Q: The target is protein-disulfide reductase from Planoprotostelium fungivorum: MSETIKVPTLIEISTDDLQGKIIAVYFSAHWCGPCRQFTPLLIATYQKLKEEGKPFEVVFISNDKDQAGFKSYFSKMPWKAVDFADEERRDAIGDKLHLKGLPTLIVLNSEGKVLSKNGQPDVTKLKEKAFDVWSTTEPKEKGDCIVS

The starting minibinder is: GLLEPAKVKFKNGKEVILEPRPMTDEDLVEFFEALGFEVLKIEIDEDGNRLFYVRPLRKISQKEANEIHKEVFEILEKYYGYEYAESVLLFIEN

Predicted complex (target, then binder):
């Protein structure tokens, strides 16, 4: 189930769950056709990375209209989510990361620096191999950092 | 549920007709056309979901497209339930 996340930015998630991990922030909603097609691929990728022992976590940020829609959609997901009731935080994260459309997957290092703003195409093209690319990417220092 | 056809106004000002029964593919084509879209194709996936690929008749912003997309789901869910709304997948070629 969802937990509060605390990273050195606006994103608060339990640090115990994120220490040393690459974190993919997943903006999605069950009303969104392309999201419905991408989510199963992300699930398969996530499960493969877990089987390989890779330090990877996904945090779902829902754009569903209400709690019922969120619960229904999230029930199919094996990862974490920002508390749906915290609309202000969900919106603030989206604004900070310049969310324009769905699905969007933003990949961060354990310090909250952006490794990729194109996580959805990364996963679509590379599946579990995307992790190797993300893990060797130099984080952005300005402009795209969620701390800025 | 609906007892008779209903006229519903979207935030973009367009009016659509909802049938008392869950809408067929033909009903949904008329629905999307009334919203200002051209239906390019319809596909059925392995789970029986109906995939509607549509294009706006007039150029709209991505923000506007997202809001219409969300509103379509909300209206279908309100009148026909979550399972029906989930079974209709919309893809807007903007």
């Amino acid at each position: 189930m969802s937990e509060t996340i605390k990273v050195p930015t606006l994103i608060e998630i339990s640090t115990d769950d994120l220490q040393g991990k690459i974190i993919a922030v997943y903006f999605s909603a069950h009303w969104c056709g392309p999201c419905r097609q991408f989510t199963p691929l992300l699930i398969a990728t996530y499960q493969k990375l877990k089987e390989e022992g890779k330090p990877f976590e996904v945090v779902f940020i829902s754009n569903d209209k209400d709690q019922a829609g969120f619960k229904s959609y999230f029930s199919k997901m094996p990862w974490k989510a920002v508390d749906f009731a915290d609309e202000e935080r969900r919106d603030a994260i989206g604004d900070k990361l310049h969310l324009k459309g769905l699905p969007t997957l933003i990949v961060l290092n354990s310090e909250g620096k952006v490794l990729s703003k194109n996580g959805q195409p990364d996963v679509t093209k590379l599946k579990e191999k995307a992790f190797d690319v993300w893990s060797t990417t130099e984080p952005k220092e300005k402009g795209d950092c969620i701390v800025s | 549920g609906l007892l008779e056809p209903a006229k519903v106004k979207f935030k973009n000002g367009k009016e659509v007709i909802l049938e008392p029964r869950p809408m067929t593919d033909e009903d949904l084509v008329e629905f999307f056309e009334a919203l200002g879209f051209e239906v390019l194709k319809i596909e059925i996936d392995e789970d029986g979901n109906r995939l509607f690929y549509v294009r706006p008749l007039r150029k709209i912003s991505q923000k506007e497209a997202n809001e219409i997309h969300k509103e379509v789901f909300e209206i279908l869910e309100k009148y026909y339930g979550y399972e029906y709304a989930e079974s209709v997948l919309l893809f807007i070629e903007n």

A: All structures and binding effects here are computed, not measured.

Q: True or false: E86D with L89F is predicted to make the starting design a weaker binder.

A: True, predicted binding weakens. Originally, binder Glu86 touches target His30 and hydrogen-bonds through its backbone to target Arg36, which binder Leu89 also contacts. The variant has no reliable pose, and neither the shorter acid nor the bulkier ring can be singled out. The starting design remains the parent, the best so far.

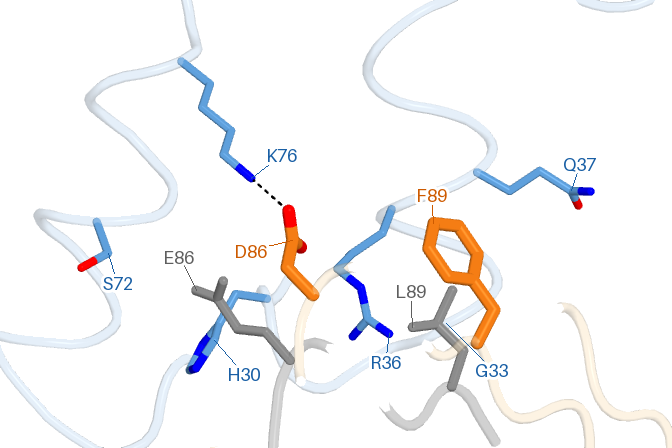
E86D and L89F near target His30, Arg36 and Lys76, with old side chains gray, new ones orange and target residues blue. Each close-up shows one of several predicted models, with close polar atoms joined by dashes; the text goes by what most predictions agree on, which may be fewer bonds.

Q: Is the F91L variant predicted to strengthen or weaken binding?

A: It is predicted to strengthen it, and becomes the parent. On the binder's last strand, Leu91 covers target Gly33, Pro34 and Gln37, as phenylalanine did. The smaller side chain may let the binder settle differently: its Gln62 now reaches target Gly101 and Leu102, and its Asn66 meets target Trp31, although its His69 loses a hydrogen bond.

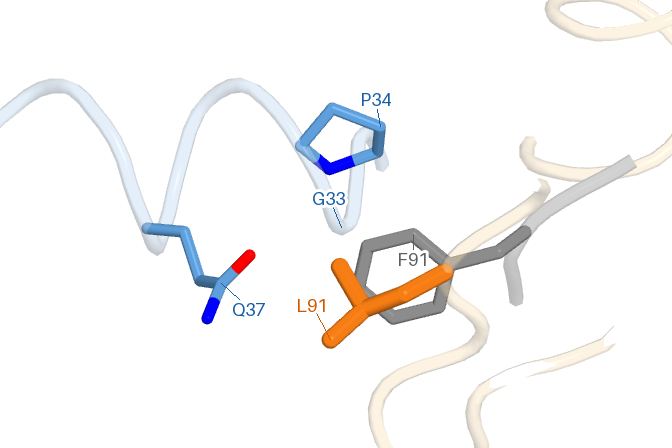
F91L beside target Gly33, Pro34 and Gln37.

Q: Would dropping K70M from the panel mean missing a better binder?

A: No, predicted binding declines, so the parent stands. Lys70, on the binder's second helix, lies against target Trp31. Methionine is similarly long but uncharged, which may matter beside an aromatic ring, though the variant's placement is too uncertain to tell.

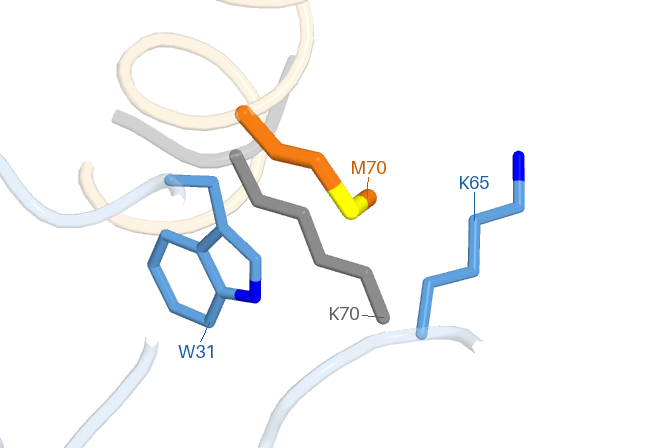
K70M near target Trp31 and Lys65.

Q: Is the H69N variant expected to keep, gain or lose binding?

A: It is expected to gain a great deal, and is the new parent. Binder His69 rested against target Trp31 and Pro34. Asparagine keeps the Trp31 contact and hydrogen-bonds to the backbone of both Trp31 and Gly33. A compact polar group seems well suited to this exposed stretch of target backbone.

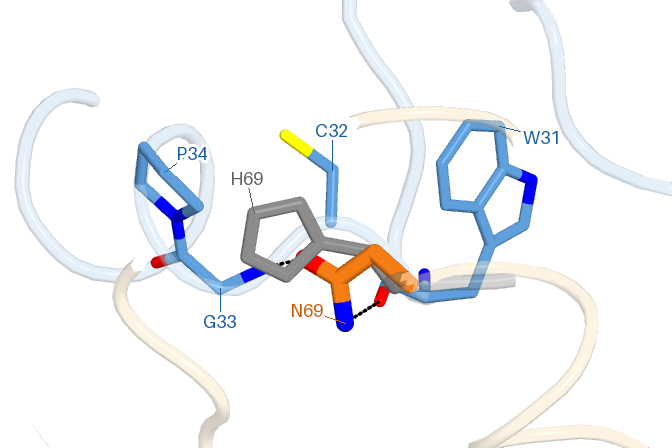
H69N beside target Trp31, Cys32, Gly33 and Pro34.

Q: If N69D were adopted, would it be worth keeping for binding purposes?

A: Not especially; predicted binding barely changes, and Asn69 stays. Aspartate gives up the bond to target Trp31 but retains the one to Gly33 and touches Cys32. Binder Phe73 and Val88 pick up target Arg36, while binder Glu74 and Glu86 lose contacts. These shifts may roughly cancel.

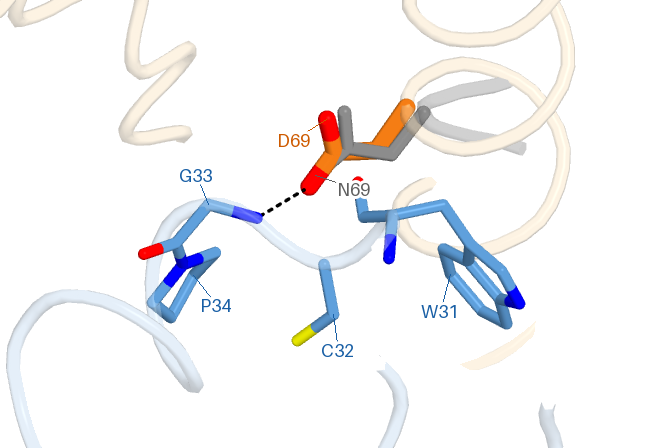
N69D beside target Trp31, Cys32 and Gly33.

Q: Does N69T with L91V weaken or strengthen predicted binding?

A: It weakens it greatly, and the pair is discarded. Binder Thr69 still touches target Trp31 but makes neither backbone hydrogen bond, and binder Val91 only grazes target Gly33, Pro34 and Gln37. Both branched side chains may be too short, but their effects cannot be separated.

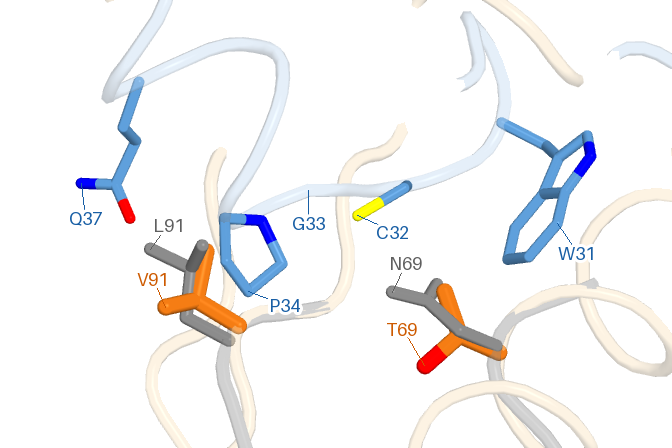
N69T and L91V near target Trp31, Gly33, Pro34 and Gln37.

Q: True or false: L89I makes the parent a weaker binder in the predictions.

A: False, it is predicted to bind more strongly and takes over as parent. Binder Leu89 contacted only target Arg36, whereas isoleucine also reaches Gly33. Its branching suits a strand and may fit more closely against the glycine. Binder Tyr82 also gains contact with target Gly69 and Ser72, although binder Glu86 loses a hydrogen bond to target His30.

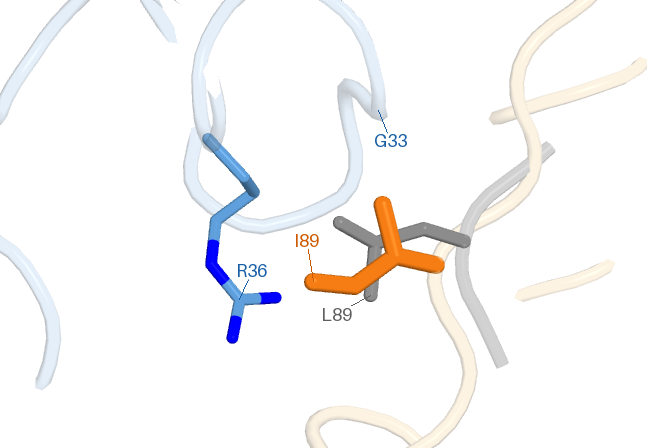
L89I beside target Gly33 and Arg36.

Q: Is the variant with N66R and K70Y predicted to strengthen or weaken binding?

A: It is predicted to weaken it, so neither substitution is retained. Binder Asn66 touched target Trp31 and Leu102 and hydrogen-bonded to the Leu102 backbone. In a different pose, arginine instead forms salt bridges with target Glu87 and Asp91, close to the like charge of target Arg90. Binder Tyr70 keeps the Trp31 contact and adds target Lys65. The new contacts apparently do not make up for the old arrangement.

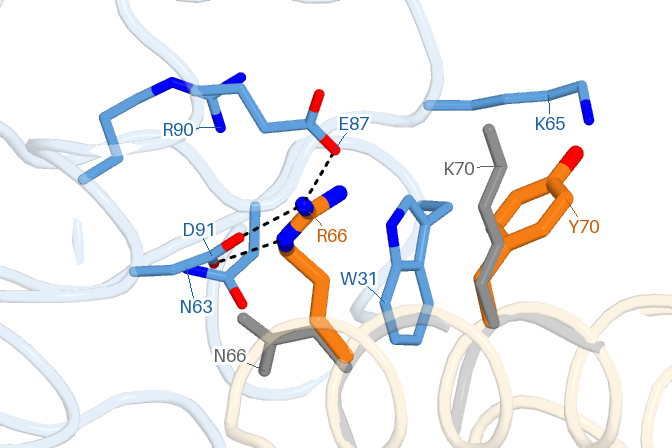
N66R and K70Y near target Trp31, Lys65, Glu87, Arg90 and Asp91, with the old binder laid onto the new pose.

Q: Would leaving out K63R mean missing a better binder?

A: No, binding is predicted to fall, and the parent keeps Lys63. Either side chain merely brushes target Lys100. Binder Tyr82 loses target Gly69 while binder Glu86 regains its bond to target His30, so the contacts offer no clear explanation.

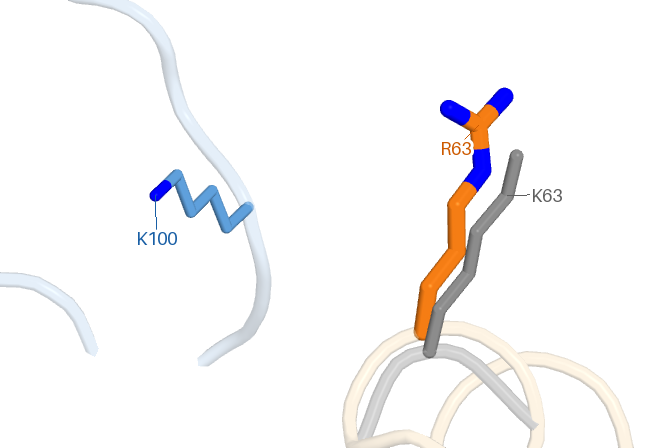
K63R near target Lys100.

Q: Should the variant with D27E and N94Q keep, gain or lose binding?

A: It is expected to gain, and both substitutions enter the parent. Binder position 27 lies in the first helix and position 94 at the chain's end, and neither touches the target consistently, before or after. The contacts do not explain the gain, and neither substitution can be credited alone.

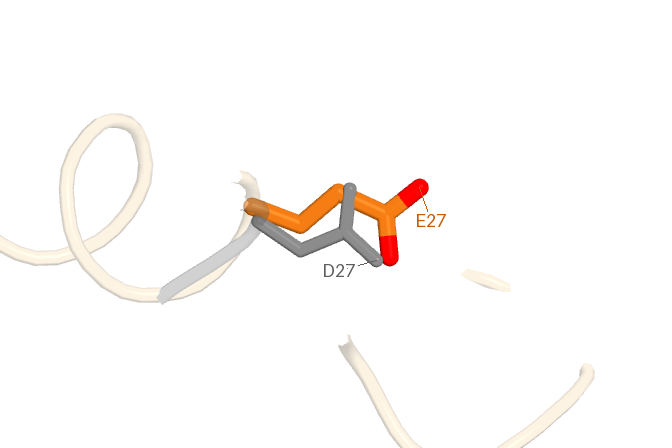
D27E, with no target residue close enough to be drawn.

Q: Would E74K be worth keeping for binding purposes?

A: No, predicted binding drops sharply, and Glu74 stays. This residue on the binder's second helix lies against target Lys65. Reversing its charge plausibly brings two positive groups together, though no dependable pose emerges to confirm that.

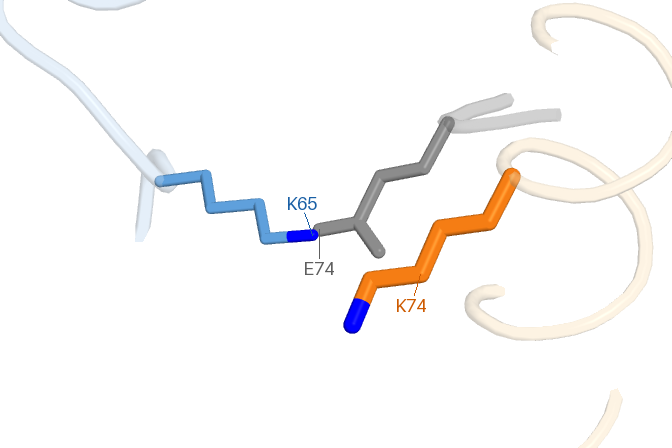
E74K near target Lys65.

Q: Does K70Y on its own weaken or strengthen predicted binding?

A: It weakens it substantially, leaving the parent unchanged. Tyrosine touches target Trp31, as lysine did, and adds Lys65. However, neighboring binder Asn69 loses its bond to the Trp31 backbone and its contact with target Cys32. The ring may unsettle that neighbor and, like methionine, it lacks lysine's charge.

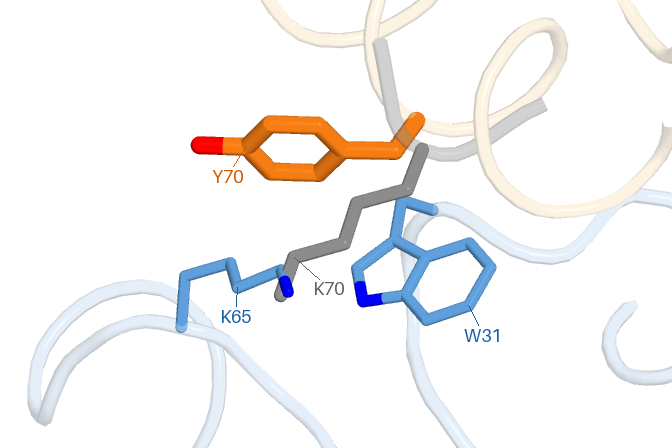
K70Y beside target Trp31 and Lys65.

Q: True or false: N66E gives a weaker predicted binder.

A: True, much weaker in the model, so Asn66 remains. Glutamate still touches target Trp31 and bonds to the Leu102 backbone, trading side-on contact with Leu102 for Gly101. But binder Gln62 loses its hold on that loop, and binder Asn69 loses its bond to Trp31. A longer, charged side chain here seems to disturb the surrounding network.

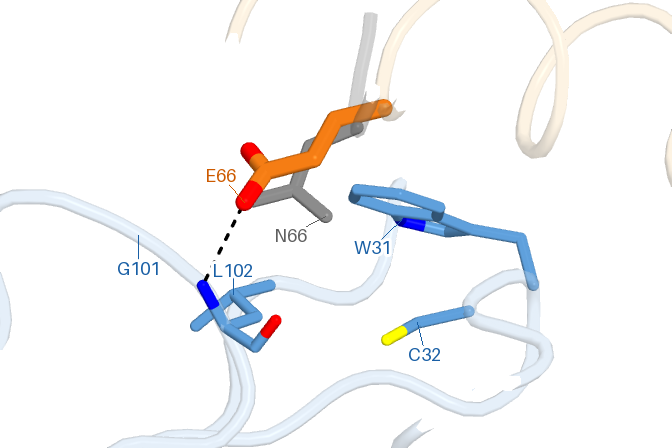
N66E among target Trp31, Cys32, Gly101 and Leu102.

Q: Is the L91F variant predicted to strengthen or weaken binding?

A: It is predicted to weaken it greatly, and Leu91 is kept. Leucine covers target Gly33, Pro34 and Gln37, whereas restoring phenylalanine leaves the binder without a convincing placement. The starting design accommodated this ring, so the substitutions adopted since may leave less room for it.

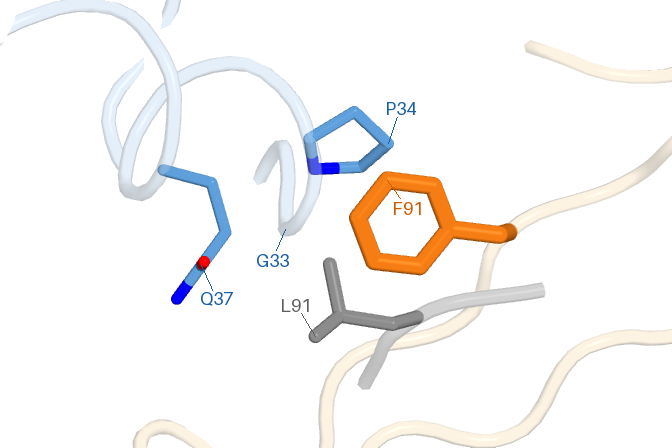
L91F near target Gly33, Pro34 and Gln37.

Q: Would dropping the variant with K70V and E86R mean missing a better binder?

A: No, its predicted binding is far poorer, and the parent stands. In the parent, binder Lys70 lies on target Trp31, while binder Glu86 contacts target His30 and Arg36 and forms a salt bridge with target Lys76. Valine shortens the first side chain and arginine reverses the second's charge. Either could be responsible, and the pose is uncertain.

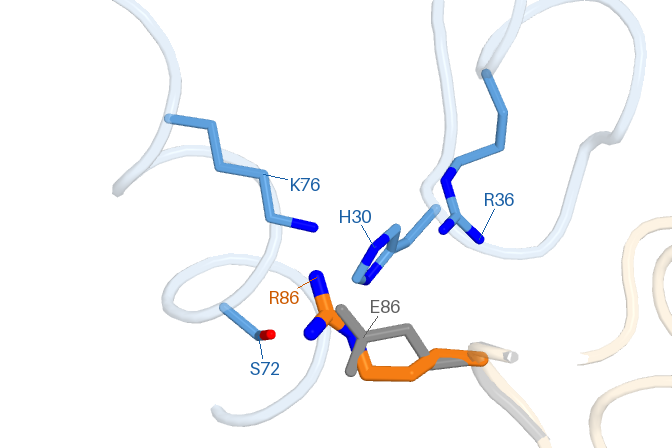
E86R near target His30, Arg36, Ser72 and Lys76, with the variant laid onto the earlier design's pose.

Q: Is the L91R variant expected to keep, gain or lose binding?

A: It is expected to lose heavily, so Leu91 stays. Arginine puts a long, charged side chain where leucine covered the largely nonpolar patch at target Gly33, Pro34 and Gln37. That mismatch is a likely cause, though the pose is unresolved.

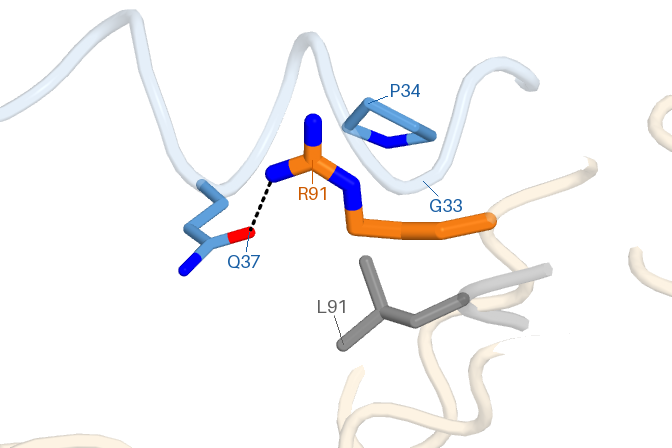
L91R near target Gly33, Pro34 and Gln37.

Q: Would E86Q be worth keeping for binding purposes?

A: No, predicted binding falls steeply, so Glu86 stays on the binder's third helix. Glutamine has nearly the same shape but cannot form the salt bridge with target Lys76. That suggests the negative charge matters, although there is no trustworthy pose to inspect.

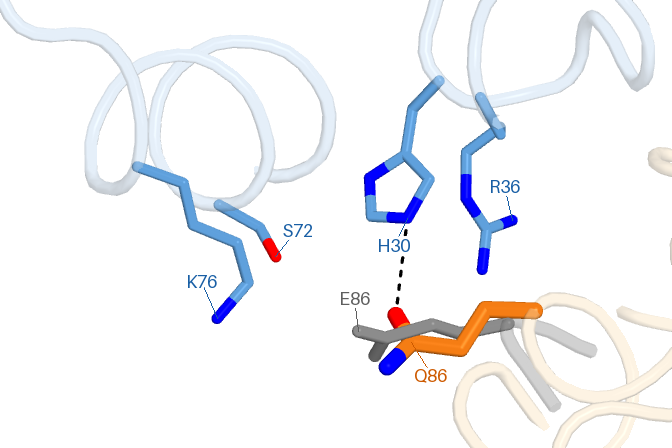
E86Q near target His30, Arg36, Ser72 and Lys76.

Q: Does Y82Q weaken or strengthen predicted binding?

A: It weakens it greatly and is not adopted. Binder Tyr82 hydrogen-bonds to target His30 and lies against His30, Gly69 and Ser72. Glutamine touches His30 and bonds to Ser72 but covers less, and binder Asn69 and Glu74 lose contacts. New contacts elsewhere with target Arg36 apparently cannot replace the ring.

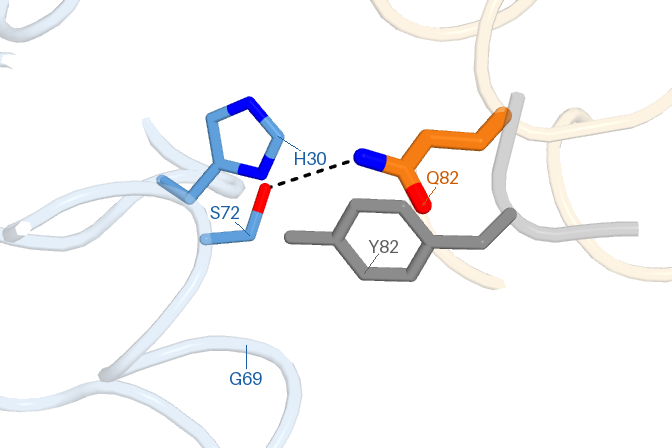
Y82Q beside target His30, Gly69 and Ser72.

Q: Which design is best overall?

A: The one carrying D27E, H69N, L89I, F91L and N94Q, with a confidently modelled interface and far better predicted binding than the start: GLLEPAKVKFKNGKEVILEPRPMTDEELVEFFEALGFEVLKIEIDEDGNRLFYVRPLRKISQKEANEINKEVFEILEKYYGYEYAESVILLIEQ

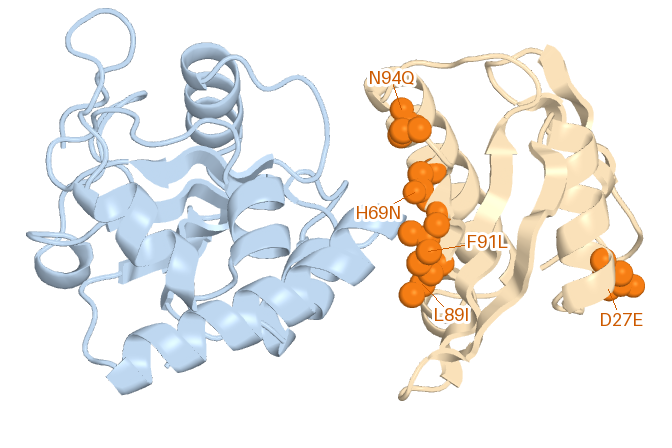
The final complex, with the target pale blue, the binder pale orange and side chains that differ from the start as orange spheres.

Q: What does this target want from a binder?

A: The predictions favor a close fit around target His30 to Gln37. At binder position 69 they prefer asparagine or aspartate, compact polar groups that hydrogen-bond to the backbone there. Binder Gln62 and Asn66 hold the target's Leu102 loop, and binder Lys70 lies against target Trp31. The binder's medium-sized aliphatic side chains, Ile89 and Leu91, cover the area around target Gly33. Binder Tyr82 supplies a ring against target His30, while acidic binder Glu74 and Glu86 face target Lys65 and Lys76.

The predictions disfavor phenylalanine or arginine at binder position 91, methionine or tyrosine at 70, glutamate at 66, arginine at 63, glutamine at 82, a positive charge at 74 and loss of the charge at 86.